Engineer: The target is a CTCK domain-containing protein from the coral Pocillopora, possibly just one domain of it.

Target sequence: MKTPVQHIAIFSQKPGPSSGNCLLNKGKFDYIKTKENCTSRIKYQHNTCRGTCESTSTSTYGETGLDSFCACCQPSVGKLWTATLDCPNNEVRSTNFFEIRACRCRQFKCVSEQDKSGMEEINEKGQVVDINQQSVGRRRRR

Starting minibinder: MIAEIVKFIKDYGERNVPKNEVHFVDFTFIDPDGIKIYANSMIVKDENGEITFRARLYSDKPLLQ

Here is the predicted structure of the unmutated complex.
């Protein structure tokens, strides 16, 4: 049985609508060294995002009377490397290294720890992910 | 509705994200009732060209009714 479904009108926004003082700080080009005394075989670029971003709140009508967005200086583009590490006892491991390549003020809905209503997280398979569970290793997703 | 959002973000990643890169992209969608749905997305393309993503969606209504 077919259903007449209304389509979602879709807008695509450019990455980085407005940026304040959020900048990429280039760091050292250096080996990865872990707490377990593993060292990468080659050097990688260690960058950071740094700066301030404006957050907004606007008086409005409705449930809360307030329309708020927070903003953080965060990566907008990065490169994912797989690094080979030499570890103690002649062990060899691999790890992911995320090289930040661009930063921007990213806006998102301000959320208190206690109120997540109207906010959900999905993956590429259309599965909903509980926001409270996202701190566990993401590579476990199938 | 969720399926259409997923398809759009996946298609965006296929066209716009180079292999071995991670892009953080923010989208706005409008559902059939005119309600805005915001998506803060992290899009990853691996070395094989496969797209994975996580997108945090915001709206005034629960999206899983």
């Amino acid at each position: 049985m077919k259903t007449p479904v209304q389509h979602i009108a879709i807008f695509s926004q450019k990455p980085g609508p407005s940026s304040g003082n959020c900048l990429l700080n280039k760091g050292k080009f250096d080996y990865i060294k872990t707490k377990e005394n593993c060292t990468s075989r080659i050097k990688y670029q260690h960058n950071t995002c740094r700066g301030t971003c404006e957050s907004t709140s606007t008086s409005t009508y409705g449930e809360t009377g307030l329309d708020s967005f927070c903003a953080c200086c965060q990566p907008s583009v990065g490169k994912l490397w797989t690094a080979t590490l030499d570890c103690p006892n002649n062990e060899v491991r691999s790890t992911n290294f995320f090289e930040i390549r661009a930063c921007r003020c990213r806006q998102f809905k301000c959320v208190s720890e206690q109120d997540k209503s109207g906010m959900e997280e999905i993956n590429e398979k259309g599965q909903v992910v509980d926001i409270n569970q996202q701190s566990v290793g993401r590579r476990r997703r199938r | 509705m969720i399926a259409e959002i997923v398809k759009f973000i996946k298609d965006y990643g296929e066209r716009n994200v180079p292999k071995n890169e991670v892009h953080f992209v923010d989208f706005t969608f409008i559902d059939p009732d005119g309600i805005k749905i915001y998506a803060n997305s992290m899009i990853v393309k691996d070395e094989n060209g496969e797209i994975t993503f996580r997108a945090r969606l915001y709206s005034d209504k629960p999206l899983l009714q």

What is the site like?

Analyst: It is mostly strands. The binder has a helix and three strands: the first pairs with the target's Ala9, Phe11, Ser76, Gly78 and Leu80, and the third with its Glu120, Ile122 and Glu124. Every structure and outcome here is a model's prediction, with no binding measured.

Engineer: The starting design is our baseline. Is a variant with binder Phe24 to Tyr, Asn40 to Leu and Arg54 to Ala worth pursuing?

Analyst: No, it is predicted to bind worse. Tyr24 keeps the old first-strand contacts. But Leu40, in the second strand, cannot make asparagine's hydrogen bond to the target's Gln107 backbone, and Ala54, in the third, loses the salt bridge to target Glu121. Those polar losses may explain it.

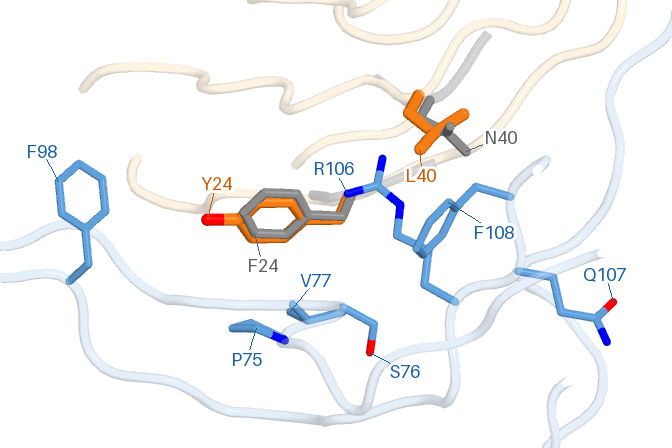
Phe24 to Tyr and Asn40 to Leu near target Pro75, Arg106 and Gln107, with old side chains gray, new ones orange and target residues blue. Dashes in these pictures mark polar contacts in a single prediction; the description keeps to bonds found in a majority of the models.

Engineer: With Val22 to Trp, Thr28 to Val, Arg56 to Lys and Leu63 to Ile, does it bind more tightly than the baseline?

Analyst: Yes, tighter binding is predicted, and all four carry forward. In the first strand, Val22's side chain meets only target Phe98. Tryptophan's broad ring spreads across the target's Pro75, Leu80, Phe98 and Ile100, and the residue adds a hydrogen bond to the Lys79 backbone. The other three positions lose contacts, so covering this hydrophobic patch is the likeliest cause, though it isn't isolated.

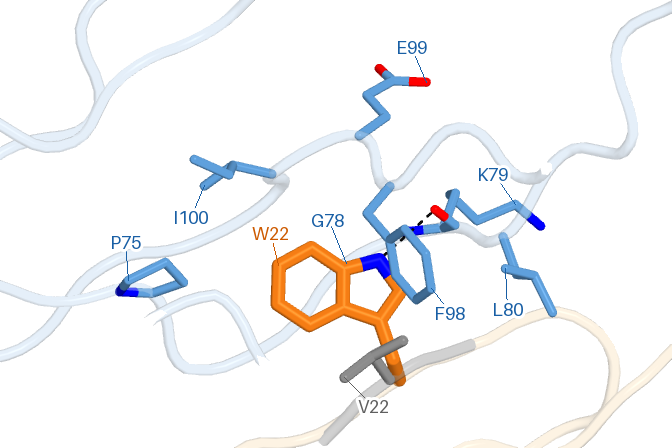
Val22 to Trp with target Pro75, Lys79, Leu80, Phe98 and Ile100.

Engineer: How do Asp31 to Leu and Pro32 to Ser alter recognition of the target?

Analyst: Predicted recognition is about the same, so the baseline stays. Leu31, ending the first strand, gains contact with target Thr3 and Val5. Ser32, in the adjoining loop, adds a backbone hydrogen bond to target Pro4. These contacts near the target's N-terminus apparently add little.

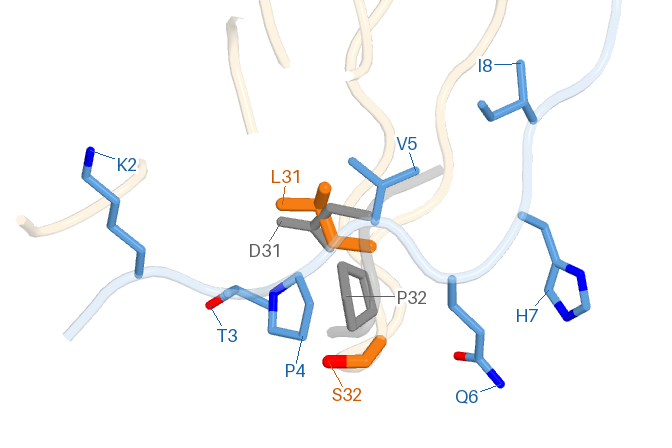
Pro32 to Ser and Asp31 to Leu with target Thr3, Pro4, Val5 and Gln6.

Engineer: Say whether Met1 to Gln, Phe24 to Met and Leu57 to Tyr raise binding.

Analyst: They do in the prediction, and this becomes the baseline. Tyr57, in the third strand, keeps leucine's backbone pairing and contact with target Ile122, while adding packing and a hydrogen bond to target Glu120. A ring with a hydroxyl plausibly suits that mixed surface. Met24 keeps its backbone bonds but shifts from target Pro75 and Arg106 toward Ser76, and terminal Gln1 only grazes the target. The credit can't be divided.

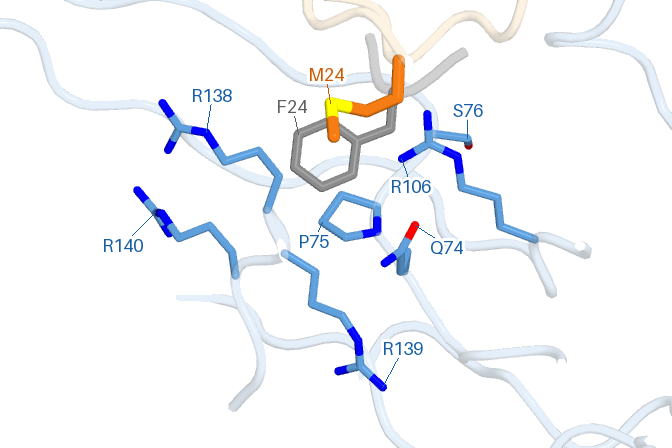
Phe24 to Met with target Pro75, Ser76 and Arg106.

Engineer: Are Val25 to Asp and Ile30 to Thr, both in the first strand, worth pursuing?

Analyst: Yes, modelled binding improves, and both join the baseline. Val25 makes little contact, whereas Asp25 hydrogen-bonds to target Gln13 and, through a backbone bond, to Arg106. Binder Asn40 and Ser41 also pick up bonds to target Gln107 and Arg106. Thr30 loses its packing against target Ile8, so the richer polar network is the more plausible cause.

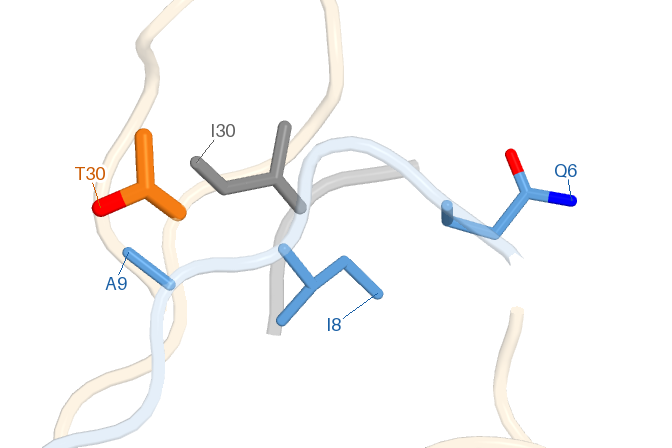
Ile30 to Thr with target Gln6, Ile8 and Ala9.

Engineer: Does a variant with Ile5 to Met, Phe27 to Met and Arg54 to Gly bind more tightly?

Analyst: No, predicted binding is far weaker. Helix position 5 hardly reaches the target either way, and first-strand Met27 gains contact with target Phe11. Gly54, however, gives up the salt bridge to target Glu121, and glycine's flexibility may also loosen the strand.

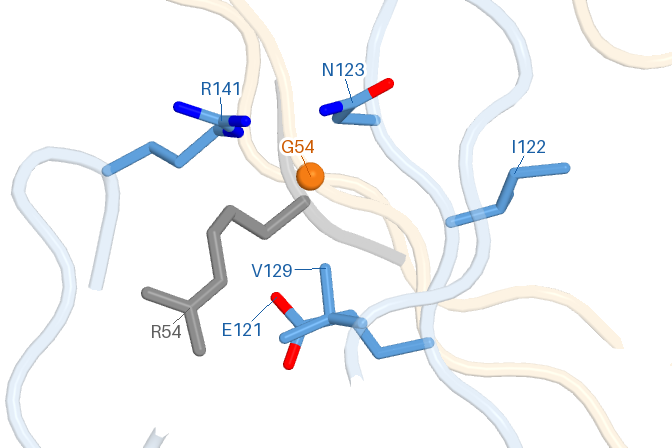
Arg54 to Gly with target Glu121, Ile122 and Asn123.

Engineer: What do Glu4 to Gln, Asn20 to Gln and Met24 to Phe do to recognition?

Analyst: It is predicted to worsen sharply, with no reliable placement on the target. In the baseline, helix residue Glu4 has no steady contact, Asn20 pairs with the backbone of target Leu80, and Met24 lies against target Pro75 and Arg106. Earlier baselines accommodate Phe24, so the contacts don't explain this.

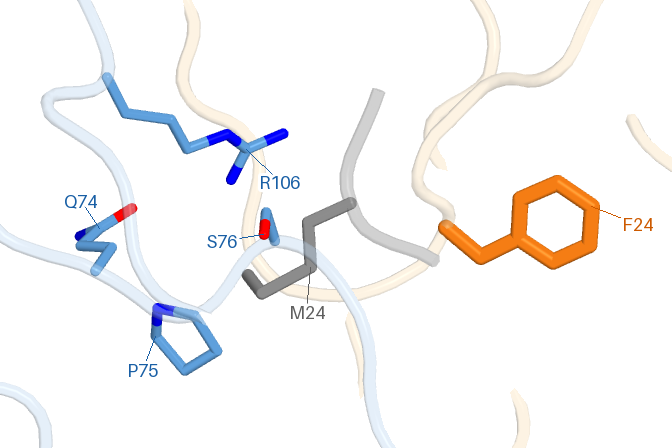
Met24 to Phe, overlaid on the baseline pose, with target Pro75, Ser76 and Arg106.

Engineer: Do Glu4 to Lys, Phe27 to Glu, Phe53 to Glu and Arg54 to Pro raise binding?

Analyst: They don't; expected binding drops steeply, and the model cannot settle on a complex. In the baseline's third strand, Phe53 rests against target Asn123 and Glu124. Glutamate there could repel Glu124, while Pro54 removes the salt-bridging arginine and fits strands poorly.

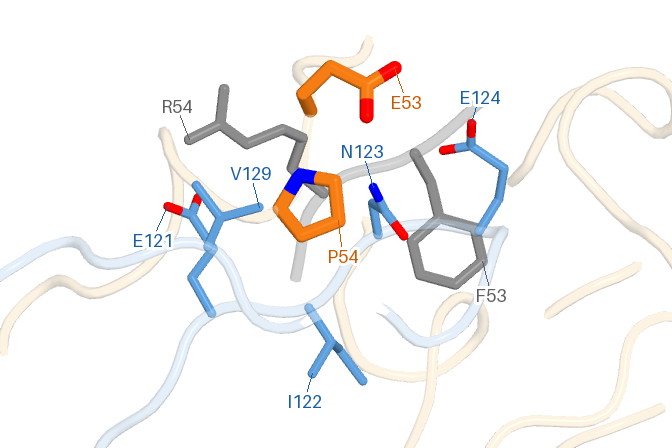
Phe53 to Glu and Arg54 to Pro, overlaid on the baseline pose, with target Glu121, Asn123 and Glu124.

Engineer: Is Arg15 to Leu with Phe29 to Met worth pursuing?

Analyst: No, it is predicted to bind far worse, with no dependable pose. Arg15, in the helix, has no steady target contact, and first-strand Phe29 only brushes target Ile8 to Ile10. The interface offers no clear explanation; the binder's own fold might be affected.

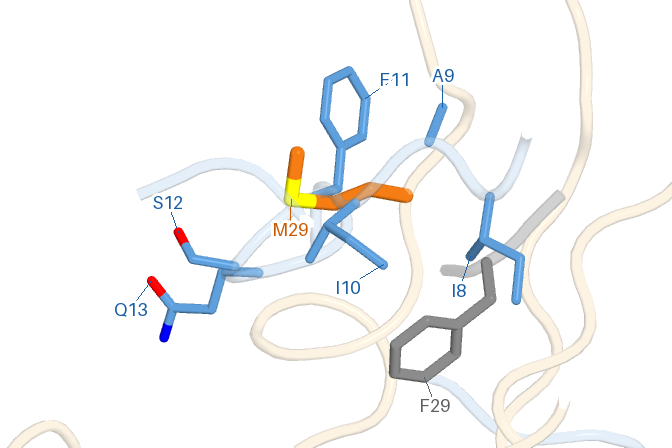
Phe29 to Met, overlaid on the baseline pose, with target Ile8, Ala9 and Ile10.

Engineer: Is binding tighter with Glu4 to Thr, Ile51 to His and Tyr58 to Asp?

Analyst: No, computed binding is much weaker and the placement uncertain. Of the original residues, only third-strand Tyr58 makes substantial contact, lying against target Lys109 and Met119 and hydrogen-bonding to the Lys109 backbone. Aspartate probably lacks the reach and surface to replace it.

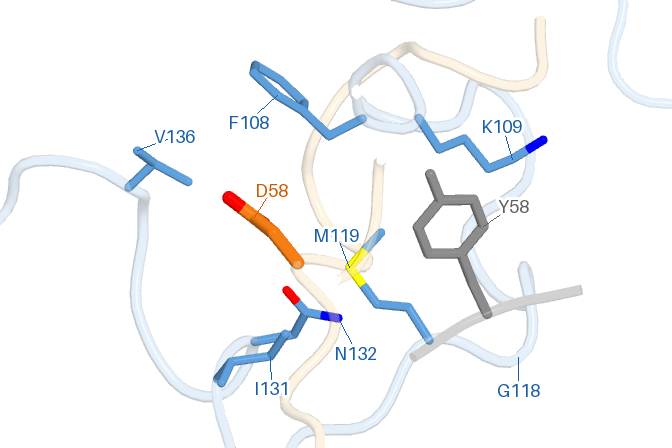
Tyr58 to Asp, overlaid on the baseline pose, with target Phe108, Lys109 and Met119.

Engineer: How do Val28 to Phe, Thr30 to Val and Val44 to Thr change recognition?

Analyst: Modelled recognition worsens. Val28 sits against target Lys14, a contact the bulkier phenylalanine loses, and position 30 stays peripheral. In the second strand, Thr44 trades target Phe98 for Leu80, bringing a hydroxyl to a hydrophobic patch. Either shift could contribute.

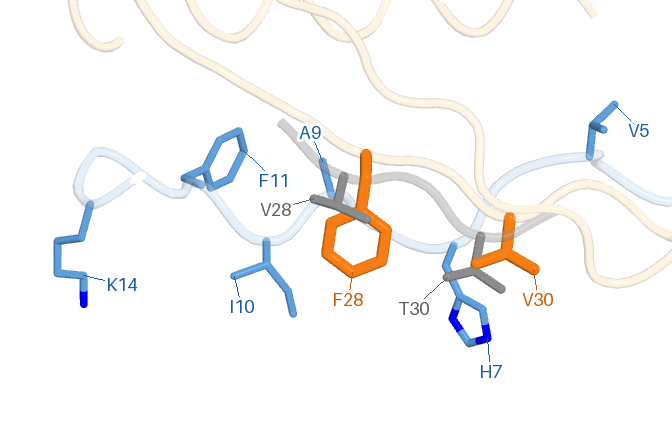
Val28 to Phe and Thr30 to Val with target His7, Ala9, Ile10 and Lys14.

Engineer: Say whether Trp22 to Val, Thr30 to Lys, Lys56 to Arg and Tyr57 to Ile raise binding.

Analyst: They don't; they greatly lower it in the prediction. Val22 retains only target Phe98 and the Gly78 backbone bond, and Ile57 loses tyrosine's extra hydrogen bond to target Glu120. Lys30 gains a backbone bond to target Ala9, and Arg56 moves from target Glu121 and Ile131 to Met119. The result fits both aromatic residues mattering, without separating them.

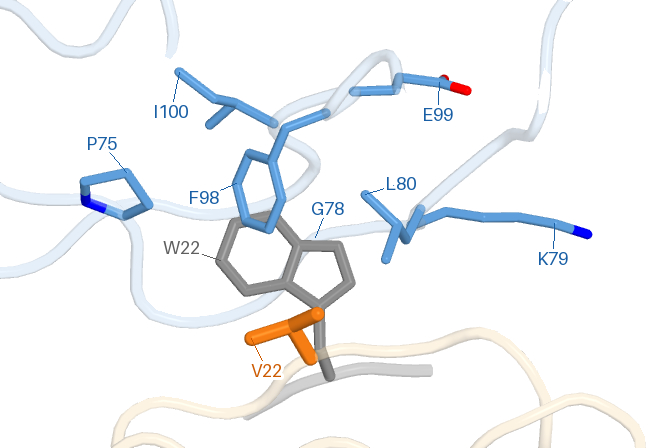
Trp22 to Val with target Pro75, Leu80, Phe98 and Ile100.

Engineer: Is a variant with Phe29 to Ile and Tyr58 to Leu worth pursuing?

Analyst: No, far worse binding is predicted, with no trustworthy complex. Leucine is hydrophobic but lacks the ring and hydroxyl that Tyr58 presents to target Lys109. Replacing Phe29 could matter too, despite its light contact.

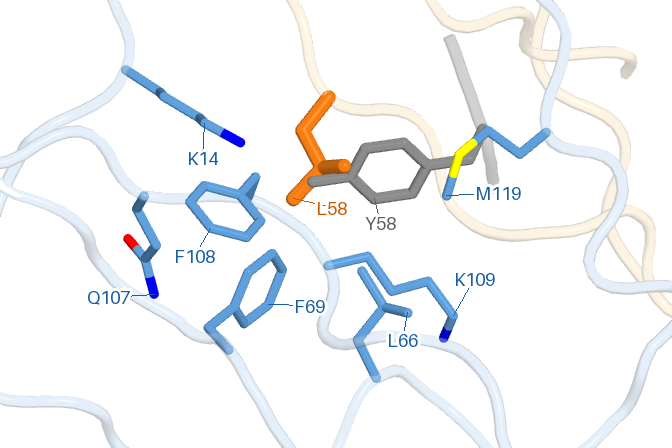
Tyr58 to Leu, overlaid on the baseline pose, with target Phe108, Lys109 and Met119.

Engineer: Do Glu21 to Asp and Ser41 to His make it bind more tightly?

Analyst: No, modelled binding is far weaker. First-strand position 21 skims the target either way. Second-strand His41 loses serine's backbone hydrogen bond with target Arg106, and the binder's bonds to target Arg104 and Gln107 go too. The larger ring may crowd that network.

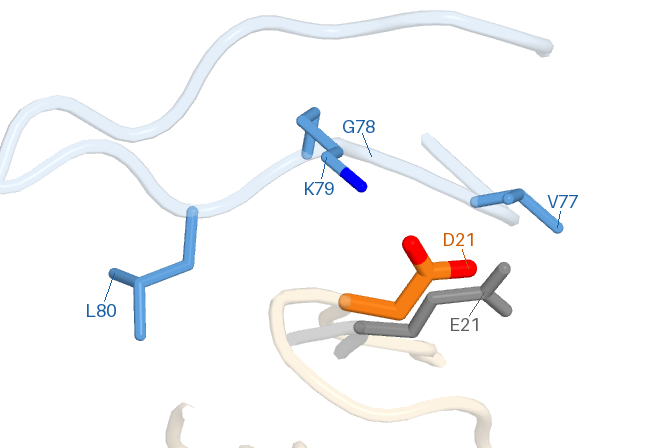
Glu21 to Asp with target Val77, Gly78, Lys79 and Leu80.

Engineer: How is recognition altered by Lys10 to Met, Thr52 to Val, Lys56 to Leu and Tyr58 to Phe?

Analyst: It is predicted to worsen greatly, leaving no convincing pose. In the baseline, helix residue Lys10 and third-strand Thr52 and Lys56 lie near target Glu124 or Glu121. Hydrophobic replacements probably suit those acids poorly, and Phe58 lacks the hydroxyl for bonding to target Lys109.

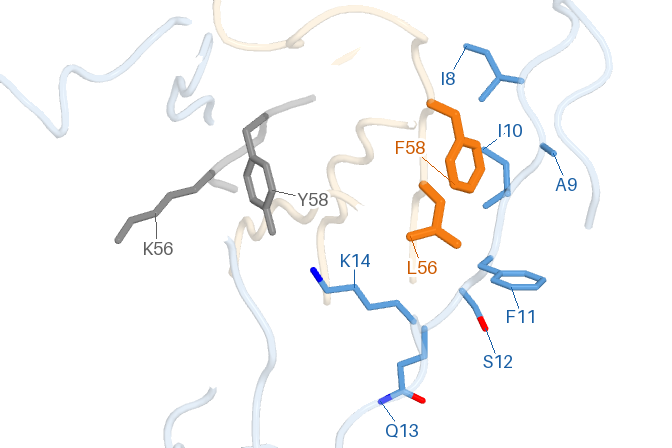
Tyr58 to Phe and Lys56 to Leu, overlaid on the baseline pose, with target Ile8 through Lys14.

Engineer: Do Ala55 to Tyr and Tyr57 to Lys, both in the third strand, raise binding?

Analyst: They don't; predicted binding falls. Tyr55 adds contact with target Ile122, and Lys57 forms a salt bridge to target Glu120. But Tyr57's packing against Glu120 goes, binder Ile2 leaves Ile122, and bonds to target Arg106 and Gln107 are lost. These losses seem to outweigh the gains.

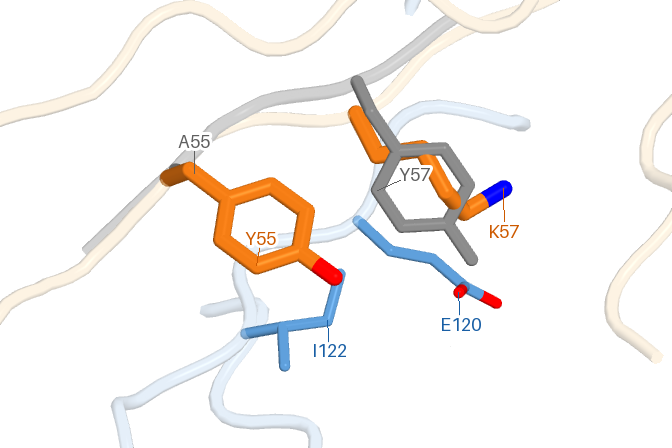
Tyr57 to Lys and Ala55 to Tyr with target Glu120 and Ile122.

Engineer: Is Gln1 to Trp with Asn40 to Asp worth pursuing?

Analyst: No, it is expected to bind far worse. Neither residue at position 1 holds the target. Asp40, like leucine earlier, lacks the side-chain donor for the target's Gln107 backbone, and neighbouring Ser41 loses its bond to target Arg106. That points to the amide mattering.

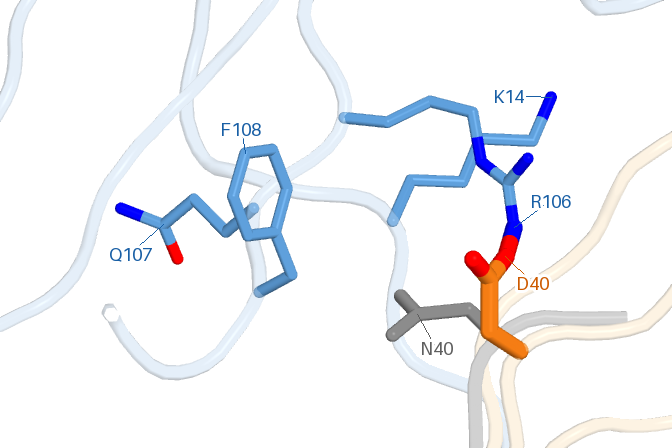
Asn40 to Asp with target Arg106, Gln107 and Phe108.

Engineer: With Glu4 to Ser, Phe53 to Tyr and Arg54 to Lys, is binding tighter?

Analyst: No, it is computed to be much weaker. Position 4 stays out of contact. Tyr53 loses the backbone bonds to target Glu124, and Lys54, though still positive, no longer holds target Glu121. Binder Tyr57 and Tyr58 lose hydrogen bonds too, suggesting that the whole third strand loosens.

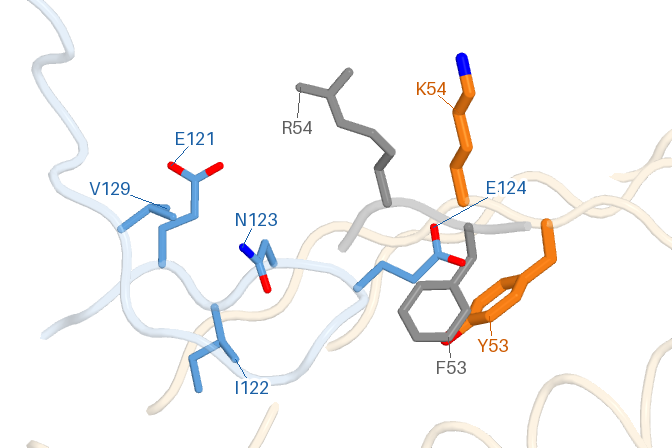
Phe53 to Tyr and Arg54 to Lys with target Glu121, Asn123 and Glu124.

Engineer: Which design comes out best overall?

Analyst: The baseline from the fifth step, predicted to bind far better than the start, with a confidently modelled interface. It carries Gln1, Trp22, Met24, Asp25, Val28, Thr30, Lys56, Tyr57 and Ile63.

Its sequence: QIAEIVKFIKDYGERNVPKNEWHMDDFVFTDPDGIKIYANSMIVKDENGEITFRAKYYSDKPILQ

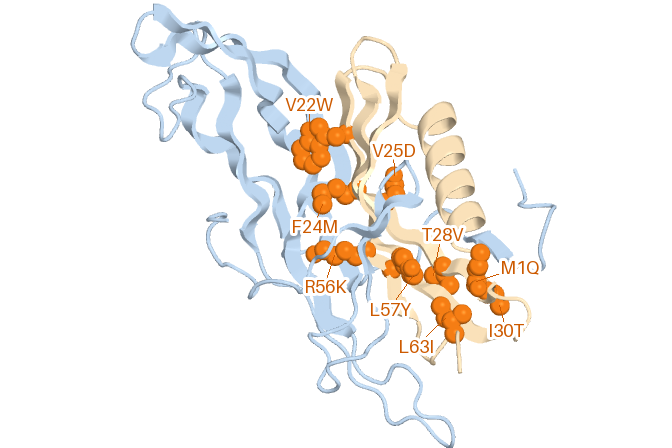
The final complex, with the target pale blue, the binder pale orange and side chains that differ from the start as orange spheres.

Engineer: What does this target want from a binder?

Analyst: Every step combines mutations, so single-position lessons are inferences. The predictions favor backbone pairing along the binder's first and third strands, with a large aromatic, Trp22, covering the hydrophobic patch around target Phe98. Around target Arg104, Arg106 and Gln107, they favor the binder's acidic Asp25 and Asp26, the amide of Asn40 and a small Ser41.

On the third strand, they favor Phe53 beside target Glu124, Arg54 bridging to Glu121, and tyrosines at 57 and 58 that both pack and hydrogen-bond, to target Glu120 and Lys109. They disfavor shrinking Trp22, putting glycine or proline in that strand, and even conservative swaps at 40, 53, 54 and 58. Extra contacts with the target's N-terminus bring no predicted gain.